User: The target is the Streptomyces immunity protein Imm1: MELPAIRKRQCRNGRNVLEFKVRAYYNRSHIDGLAVISTPEDVDTLIEALASGPEFENMATLYSLQREFLPTGVPDHEFLIGANRERLLGIVSYIDDANYLSLGSPEARNEEIVEYYIDDNAREFPASAEIPIPIAREAVKEFLLSGGQRPTCVAWQKEPEI

The starting nanobody, numbered sequentially along the chain, is: QVQLVESGGGLVQAGDSLRLSCAASGRTDSIKAMAWFRQAPGKEREFVAAIRWIGGSPYYADSVRGRFTISKDNAKNTVNLRMNSLKSEDTAIYYCAAGSNRLYLLLRHVEAYEYWGQGTQVTVSS

In silico complex, binder last:
């Protein structure tokens, strides 16, 4: 199923219902019930929560309901978005059959490790993966509007293999 | 099919350490994550720790973070759980699980795992 992005659910009175649905964890209260992200404005709320929220909850995990689940009943992809308030930088990661990680400036920070946290659990990334938060925000909006496709507005590197 | 065999359980004193192992065999090429869950008498099975096979990213429940360490041995299709500073509250049957899920947050949910071991008892006494 291919973008262009807007899927009409039902049309009764000539009104169109926009149906962009992404499930997201970005707050500990979401452990028992994931949030729903439906609009670009919902993405702005999520980014602000990560950037201004607790230090150990600065990365979110998302999946699109517009993609079919695997036969095992789980989604076939994941999108990660982290934001660090002090550095004004963020990270995105996209997982399907491969692991993709954002690629920022590779030159001066290649050996440095930065940490982001989901549910108080640390995830380590090379500093070369950090990108400006506005770029990460746009990537999440593209993910939403494309129905769960890997964003094209970010340069990608594959995550190191084991 | 995939078969999971746990080992390393036993009776220990509070404050002790213990190491559990889980070996996966069979058609393991579809496994993307492995995990430990535990079940105390009269309680529901609860998440302990998981690790993604690609990238090796661990995920811990709050009650064990800082005390338990999950790791994998790529060559043997094995995951280990090193449990330090054991408490009486850690007494349970520990189950190994494996599945095709690749989503990080779903690693804590039983729905992410298609295969389960028979469990190994861990008993922590004062």
């Amino acid at each position: 199923m291919e973008l262009p992005a807007i899927r009409k659910r039902q049309c009764r009175n000539g009104r169109n219902v926009l149906e962009f649905k992404v499930r997201a964890y970005y707050n500990r209260s979401h452990i028992d019930g994931l949030a729903v992200i439906s609009t670009p404005e919902d993405v702005d709320t999520l980014i602000e929560a990560l950037a201004s929220g607790p230090e150990f909850e600065n990365m979110a995990t998302l999946y699109s309901l517009q993609r079919e689940f695997l036969p095992t009943g789980v989604p076939d992809h994941e999108f990660l978005i982290g934001a660090n308030r002090e550095r004004l930088l963020g990270i995105v990661s996209y997982i399907d059959d491969a692991n993709y990680l954002s690629l920022g400036s590779p030159e001066a920070r290649n050996e440095e490790i930065v940490e982001y946290y989901i549910d108080d659990n640390a995830r380590e990334f090379p500093a070369s993966a950090e990108i400006p938060i506005p770029i990460a925000r746009e990537a999440v909006k593209e993910f939403l509007l494309s129905g769960g496709q890997r964003p094209t507005c970010v340069a990608w590197q594959k995550e190191p293999e084991i | 099919q995939v078969q999971l065999v746990e080992s390393g359980g036993g009776l220990v004193q509070a404050g002790d350490s213990l190491r559990l192992s889980c070996a996966a065999s069979g058609r393991t090429d579809s496994i993307k994550a492995m995990a430990w869950f535990r079940q105390a008498p009269g309680k529901e099975r609860e998440f302990v720790a998981a690790i993604r096979w690609i990238g090796g990213s661990p995920y811990y429940a709050d009650s064990v973070r800082g005390r338990f360490t999950i790791s994998k041995d790529n060559a043997k299709n094995t995951v280990n759980l090193r449990m330090n500073s054991l408490k009486s509250e850690d007494t349970a049957i520990y189950y190994c699980a494996a599945g095709s899920n690749r989503l990080y947050l779903l690693l804590r949910h039983v729905e992410a795992y298609e295969y389960w071991g028979q469990g190994t008892q861990v008993t922590v006494s004062s």

Advisor: All structures and binding outcomes here are computed predictions, not measurements.

User: How does S100V/R102K/L103I fare in the binder's CDR3? Ser100 hydrogen-bonds to target Thr72, Arg102 pairs with target Asp97, and Leu103 rests against target Tyr63, Pro75 and Glu78.

Advisor: It ranks far lower than the start, which remains the running best. The model cannot place this variant reliably, so its contacts offer no explanation.

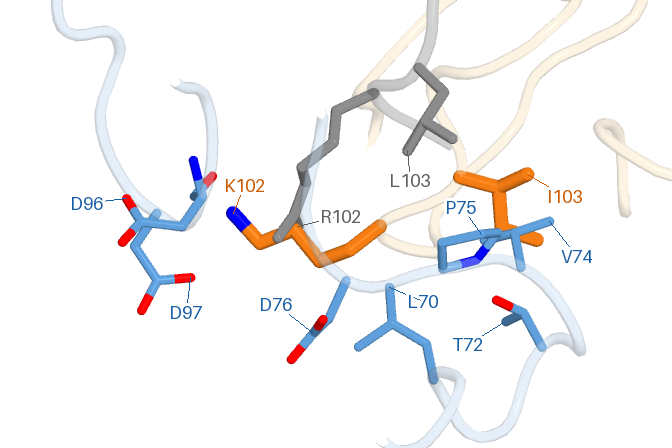
R102K/L103I overlaid on the earlier pose near target Pro75, Asp96 and Asp97, with old side chains gray, new ones orange and target residues blue. The close-ups each come from a single predicted structure, whose polar contacts are dashed; the description keeps to bonds found in a majority of the models.

User: What about H109Y/A112L, also in CDR3? His109 has no stable partner, and Ala112 grazes target Val74.

Advisor: This ranks higher and becomes the running best. Tyr109 meets target Leu3, while Leu112 finds no lasting contact. The larger ring may help by covering a hydrophobic side chain, though the swaps are not separated.

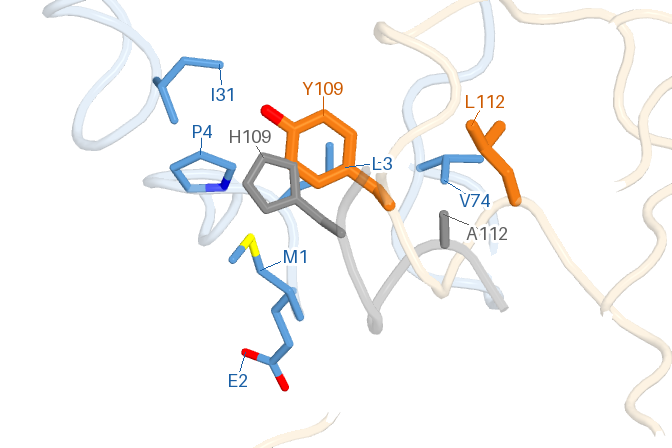
H109Y/A112L near target Leu3 and Val74.

User: Next is R102E/Y109M. Arg102 now lies along target Ile95, Asp97 and Ala98, and Tyr109 touches target Leu3.

Advisor: Predicted binding is much weaker. Glu102 hydrogen-bonds to target Asn99 in place of the old contacts, and Met109 lets go of Leu3. A negative charge probably suits the acidic Asp96 and Asp97 loop poorly, but either swap could contribute.

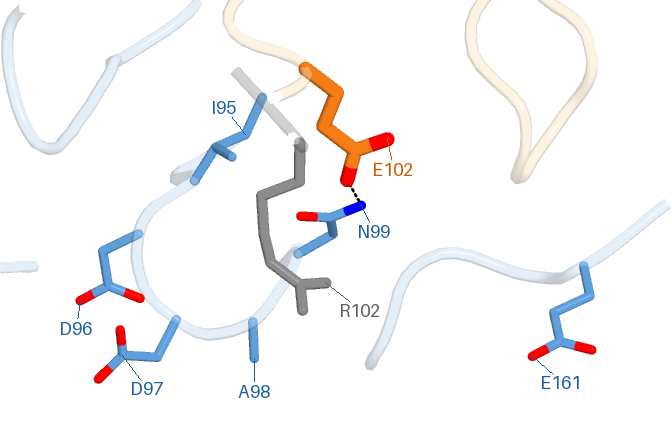
R102E near target Asp96, Asp97 and Asn99.

User: And Y59Q/Y104F/Y109F? Tyr59 in CDR2 contacts target Asp119 and Asn121, Tyr104 in CDR3 touches target Ile118 and Arg123, and Tyr109 meets target Leu3.

Advisor: The variant ranks far lower, and its position on the target is too uncertain to read. Y59Q removes a ring while the others remove only hydroxyls, making it a suspect without establishing the cause.

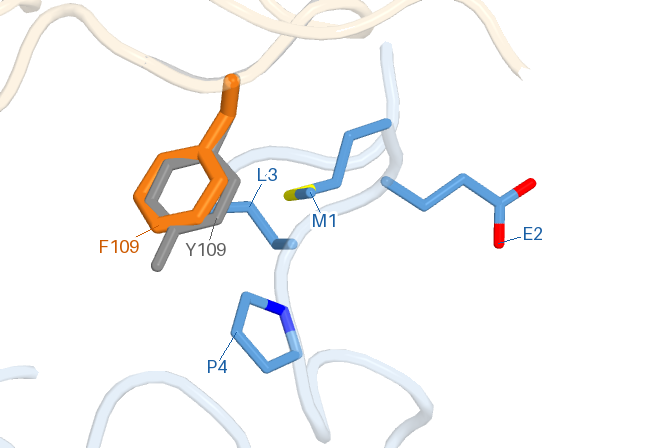
Y109F overlaid on the earlier pose near target Leu3.

User: What happens with S100E/L105G/Y109F, all in CDR3? Ser100 now lacks a steady partner, Leu105 touches target Val74 and Glu78, and Tyr109 contacts target Leu3.

Advisor: The ranking is about the same, so the running best stays. Glu100 makes no stable contact, Phe109 shifts to target Tyr25, and Gly105 keeps a backbone hydrogen bond to Glu78. That bond needs no side chain, which may be why glycine is tolerated.

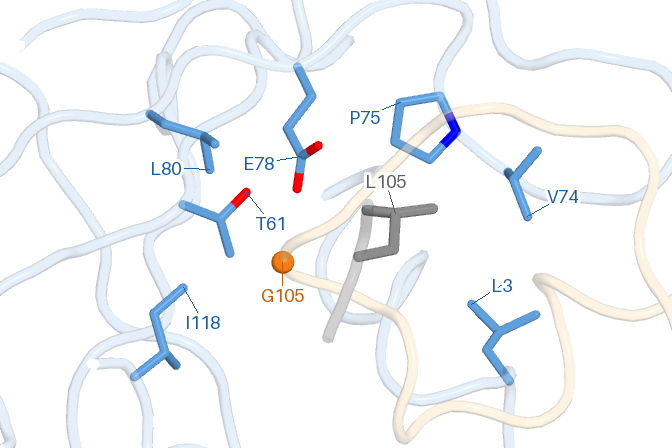
L105G near target Val74 and Glu78.

User: How about N101S alone? Asn101, in CDR3, only brushes target Val74.

Advisor: It is predicted to bind more tightly and is carried forward. Ser101 has no steady partner, although binder Ile54 gains contact with target Ile162. The contacts do not clearly explain the gain.

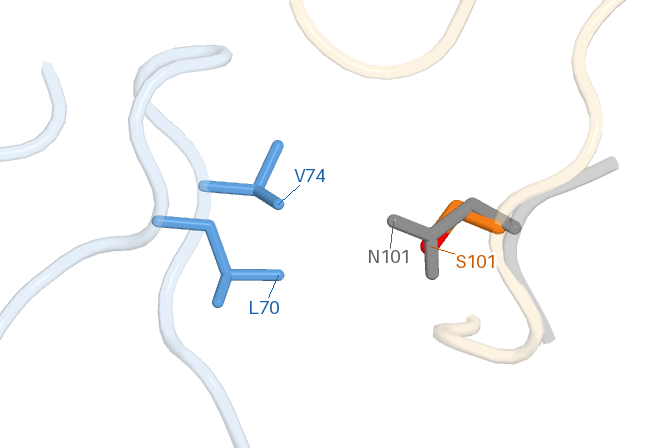
N101S near target Leu70 and Val74.

User: Then Y104F/L105G/L112A? Tyr104 currently touches target Ile95 and Arg123, Leu105 target Tyr63 and Glu78, and Leu112 target Val74.

Advisor: This ranks higher, giving a new running best. Phe104 nestles among target Met59, Leu80, Ile118 and Arg123, and both it and Gly105 keep backbone bonds to Glu78. The restored Ala112 just skims Val74, and binder Arg52 gains a salt bridge to target Glu159. Losing the hydroxyl and the neighboring bulk may let the ring settle into a largely hydrophobic pocket, though no swap can take sole credit.

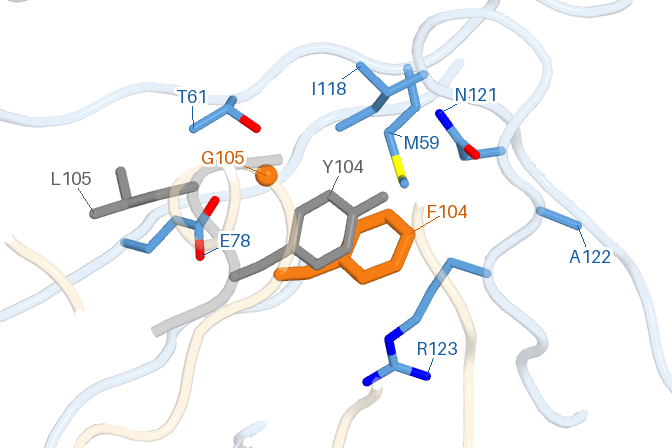
Y104F/L105G near target Met59, Glu78, Ile118 and Arg123.

User: What does P58Q/F104Y/E111P do? Pro58 in CDR2 grazes target Asn121 and Ala122, and Phe104 occupies that pocket. Glu111 in CDR3 lies along target Glu2, Leu3 and Thr72 to Val74.

Advisor: It ranks lower. Tyr104 hydrogen-bonds to the backbone of Ala122 but loses Met59 and Leu80. Pro111 keeps a backbone bond to Thr72, and Gln58 stays peripheral. The new polar bond may not repay the lost hydrophobic contact.

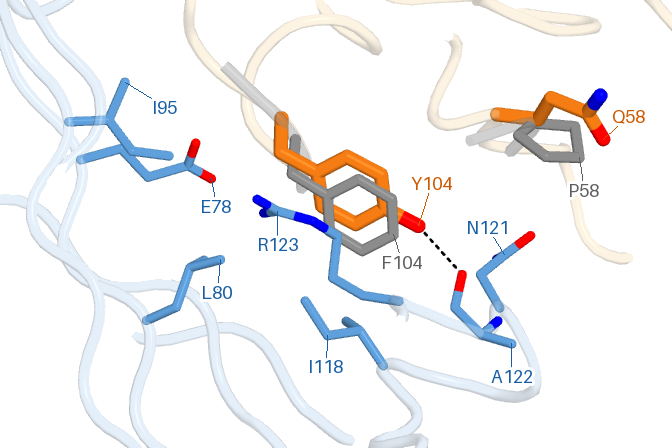
F104Y/P58Q near target Leu80, Ile118, Ala122 and Arg123.

User: Consider R52F/Y59R/Y109F. Arg52 in CDR2 pairs with target Glu159 while sitting near target Arg123. Tyr59 rests against target Ile118 and Asn121, and Tyr109 against target Leu3.

Advisor: The model expects much weaker binding. Phe52 has no stable partner, Arg59 trades Ile118 for a salt bridge to target Asp119, and Phe109 touches target Met1 and Leu3. Since position 109 keeps its contact, the CDR2 swaps look the likelier cause.

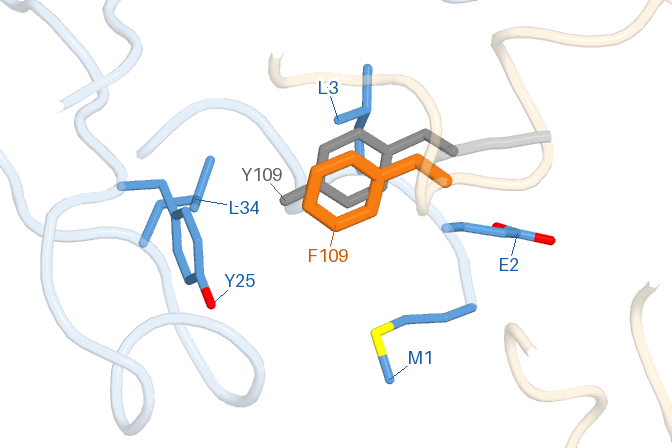
Y109F near target Met1 and Leu3.

User: And F104Q/E111T? Phe104 sits in the target's Met59, Leu80 and Ile118 pocket, and Glu111 has a backbone bond to target Thr72.

Advisor: That ranks far lower. Gln104 hydrogen-bonds to target Arg123 and still touches Leu80, but loses Met59 and Ile118. Thr111 loses the Thr72 bond and makes only glancing contacts. A polar amide is probably a poor substitute for the ring, although both sites give something up.

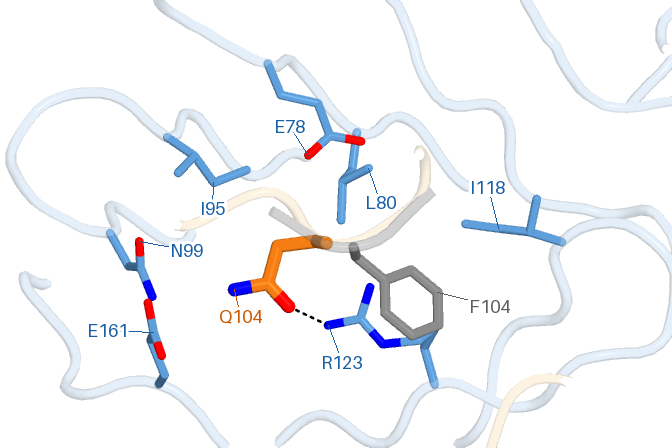
F104Q near target Leu80, Ile95 and Arg123.

User: What about E111P by itself? Glu111 lies against target Leu3 and the Thr72 loop, close to the like charge of target Glu2.

Advisor: The ranking is essentially unchanged, and Glu111 stays. Pro111 retains the Thr72 backbone bond and touches Leu3, Gly73 and Val74, so the acid seems dispensable. This also points toward the other two swaps as the source of the drop with P58Q/F104Y/E111P.

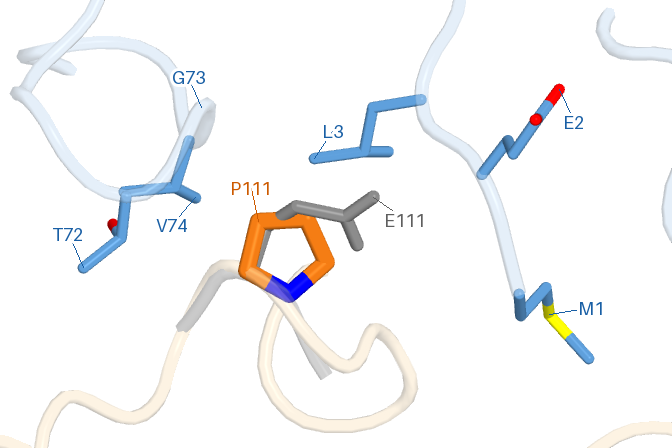
E111P near target Leu3, Thr72, Gly73 and Val74.

User: How does S57E compare? Ser57, in CDR2, lightly touches target Ala122 and Arg123.

Advisor: It comes out about level and is not kept. Glu57 forms a salt bridge with Arg123 and a hydrogen bond to the backbone of target Glu124. It also approaches the negative charges of Glu124 and target Glu159, which may cancel the benefit.

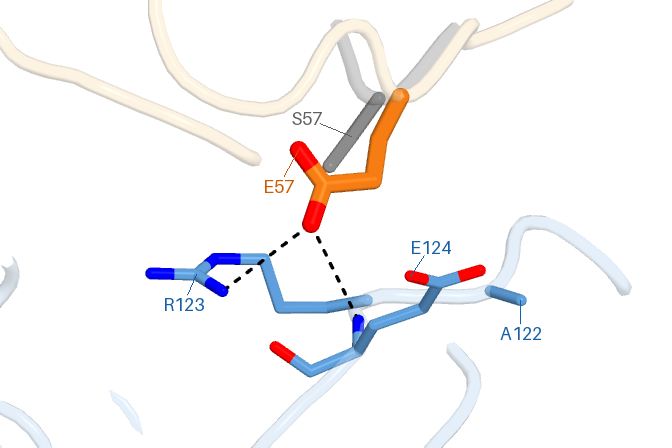
S57E near target Ala122, Arg123 and Glu124.

User: Next, Y59H/G105R. Tyr59 contacts target Ile118 and Asn121, while Gly105 has only its backbone bond to target Glu78.

Advisor: The pair is predicted to bind more weakly. His59 adds a hydrogen bond to target Asp119, and Arg105 forms a salt bridge with that residue while reaching target Tyr25, Thr61 and Ile118. However, binder Phe104 loses target Met59, so the long arginine may be disturbing its neighbor's fit.

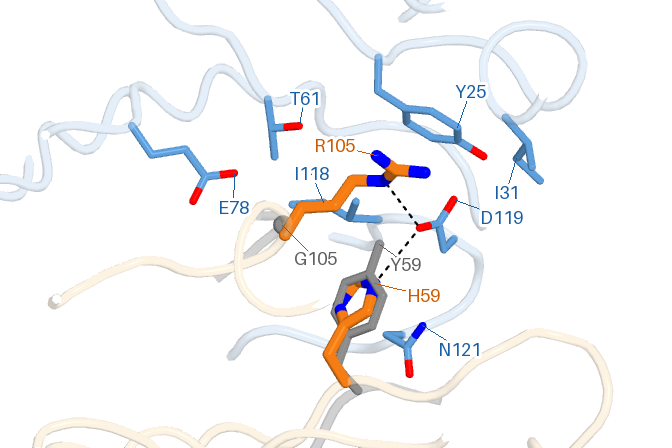
G105R/Y59H near target Tyr25, Ile118 and Asp119.

User: What of P58T/F104W? Pro58 skims target Asn121 and Ala122, and Phe104 touches target Met59, Leu80, Ile118 and Arg123.

Advisor: It ranks much the same, leaving the running best in place. Thr58 stays at the edge. Trp104 keeps Leu80 and Arg123 and exchanges Met59 and Ile118 for Asn121, suggesting that the site accepts a larger aromatic ring in a different fit.

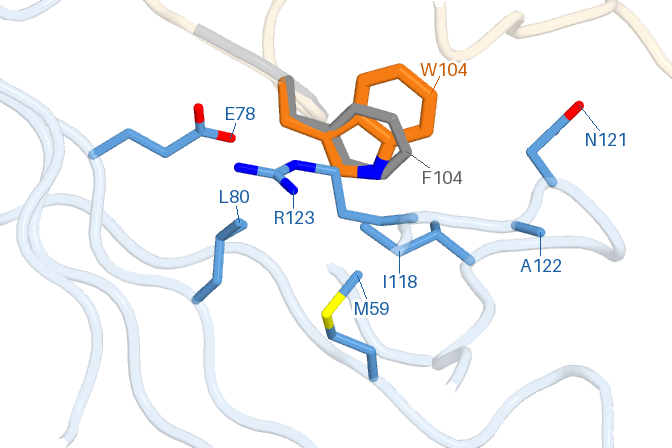
F104W near target Leu80, Asn121 and Arg123.

User: And S101N/R102K/F104E? Ser101 brushes target Leu70 and Val74. Arg102 bonds to the backbone of target Asp97 and pairs with target Glu161, and Phe104 occupies the pocket.

Advisor: This variant ranks far lower. Glu104 gains a salt bridge with target Arg123 but abandons Met59, Leu80 and Ile118. Lys102 keeps the Asp97 bond without the Glu161 pairing, and Asn101 reverses an earlier gain. All three may contribute, with the lost hydrophobic contact a plausible major cost.

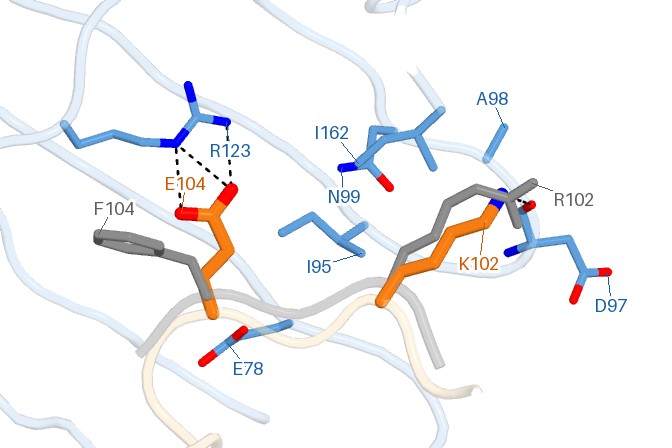
F104E/R102K near target Asp97, Ile118 and Arg123.

User: How about I54V/F104Y/Y109A? Ile54 in CDR2 grazes target Pro160 to Ile162, Phe104 sits by target Met59 and Leu80, and Tyr109 covers target Leu3.

Advisor: Much weaker binding is predicted, with no dependable placement on the target. The swaps undo a change from one earlier gain and remove the ring added in another, which could matter, but there are no contacts to confirm it.

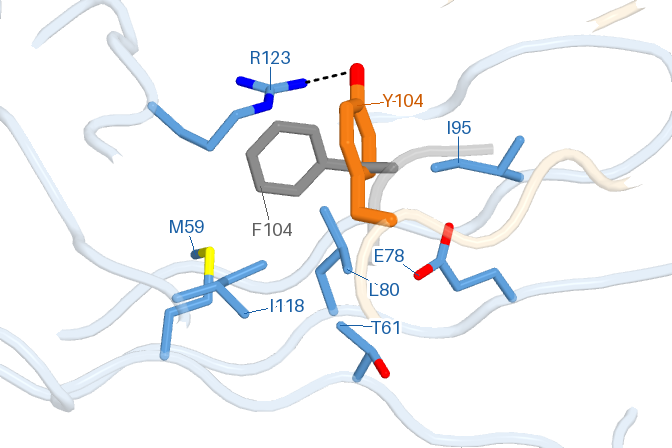
F104Y overlaid on the earlier pose near target Met59, Leu80 and Ile118.

User: What does E111N do alone? Glu111 sits beside target Glu2 and Leu3, with its backbone bonded to target Thr72.

Advisor: The ranking holds roughly steady, so the swap is not adopted. Asn111 keeps that bond and adds hydrogen bonds to the backbones of Leu3 and Thr72. As with proline, removing the charge brings no clear gain, so the backbone contact may matter more.

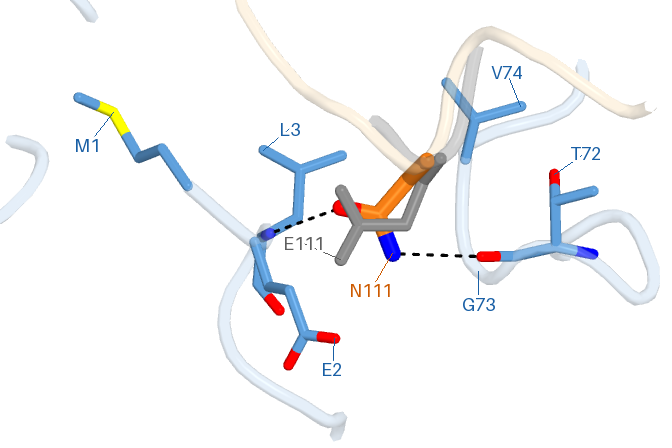
E111N near target Leu3, Thr72 and Val74.

User: And S57N/P58I/L106Q? Ser57 and Pro58 lightly touch the target around Ala122. Leu106 in CDR3 lies against target Tyr63, Val74, Pro75 and Glu78, with a backbone bond to Glu78.

Advisor: It ranks lower. Asn57 hydrogen-bonds to target Arg123 and Ile58 remains peripheral, while Gln106 loses Tyr63 and Glu78, including the backbone bond. Other swaps at 57 and 58 appear in level variants, so a polar residue on this mostly hydrophobic patch is the likelier cause.

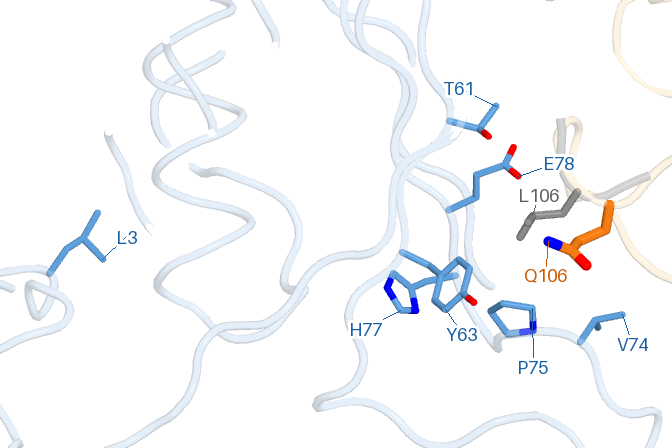
L106Q near target Tyr63, Val74, Pro75 and Glu78.

User: Which design is best overall?

Advisor: The one carrying N101S/Y104F/L105G/H109Y, which ranks far higher than the start and has a confidently modelled interface: QVQLVESGGGLVQAGDSLRLSCAASGRTDSIKAMAWFRQAPGKEREFVAAIRWIGGSPYYADSVRGRFTISKDNAKNTVNLRMNSLKSEDTAIYYCAAGSSRLFGLLRYVEAYEYWGQGTQVTVSS

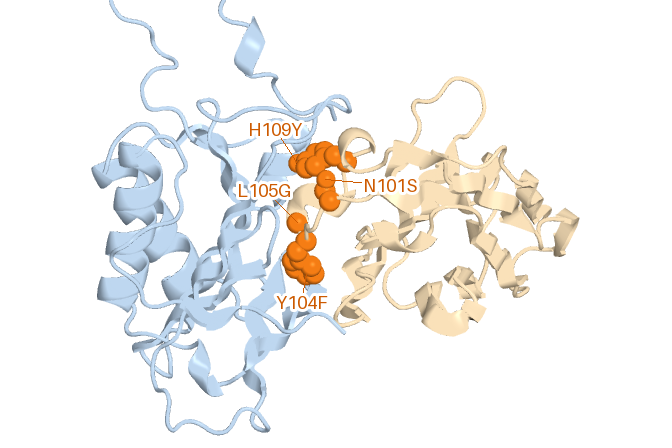
The final complex, with the target pale blue, the binder pale orange and side chains that differ from the start as orange spheres.

User: What does this target want from a binder?

Advisor: The predictions favor a CDR3 that combines hydrophobic side chains with backbone bonds from positions 104 to 106 to target Glu78. Binder position 104 suits an aromatic ring, with phenylalanine reaching target Met59, Leu80 and Ile118, and tryptophan apparently tolerated. Glycine fits beside it at 105, leucine at 106 covers target Tyr63, Val74 and Pro75, and tyrosine at 109 meets target Leu3. Serine is preferred to asparagine at 101, while 111 accepts several residues that keep the bond to target Thr72.

Around that core, the best design pairs binder Arg102 with target Glu161, Arg108 with target Asp119 and Arg52 with target Glu159. Binder Tyr59 rests against target Ile118 and Asn121, and the framework contributes through Tyr60 and Arg65 at target Asn121 and Asp62 at target Arg28.

The predictions argue against glutamine or glutamate at 104, glutamine at 106, arginine at 105, replacing Arg102 or Tyr59, and losing the ring at 109, although that evidence comes from combined swaps. They give no sign that an extra salt bridge or hydrogen bond makes up for lost hydrophobic contact.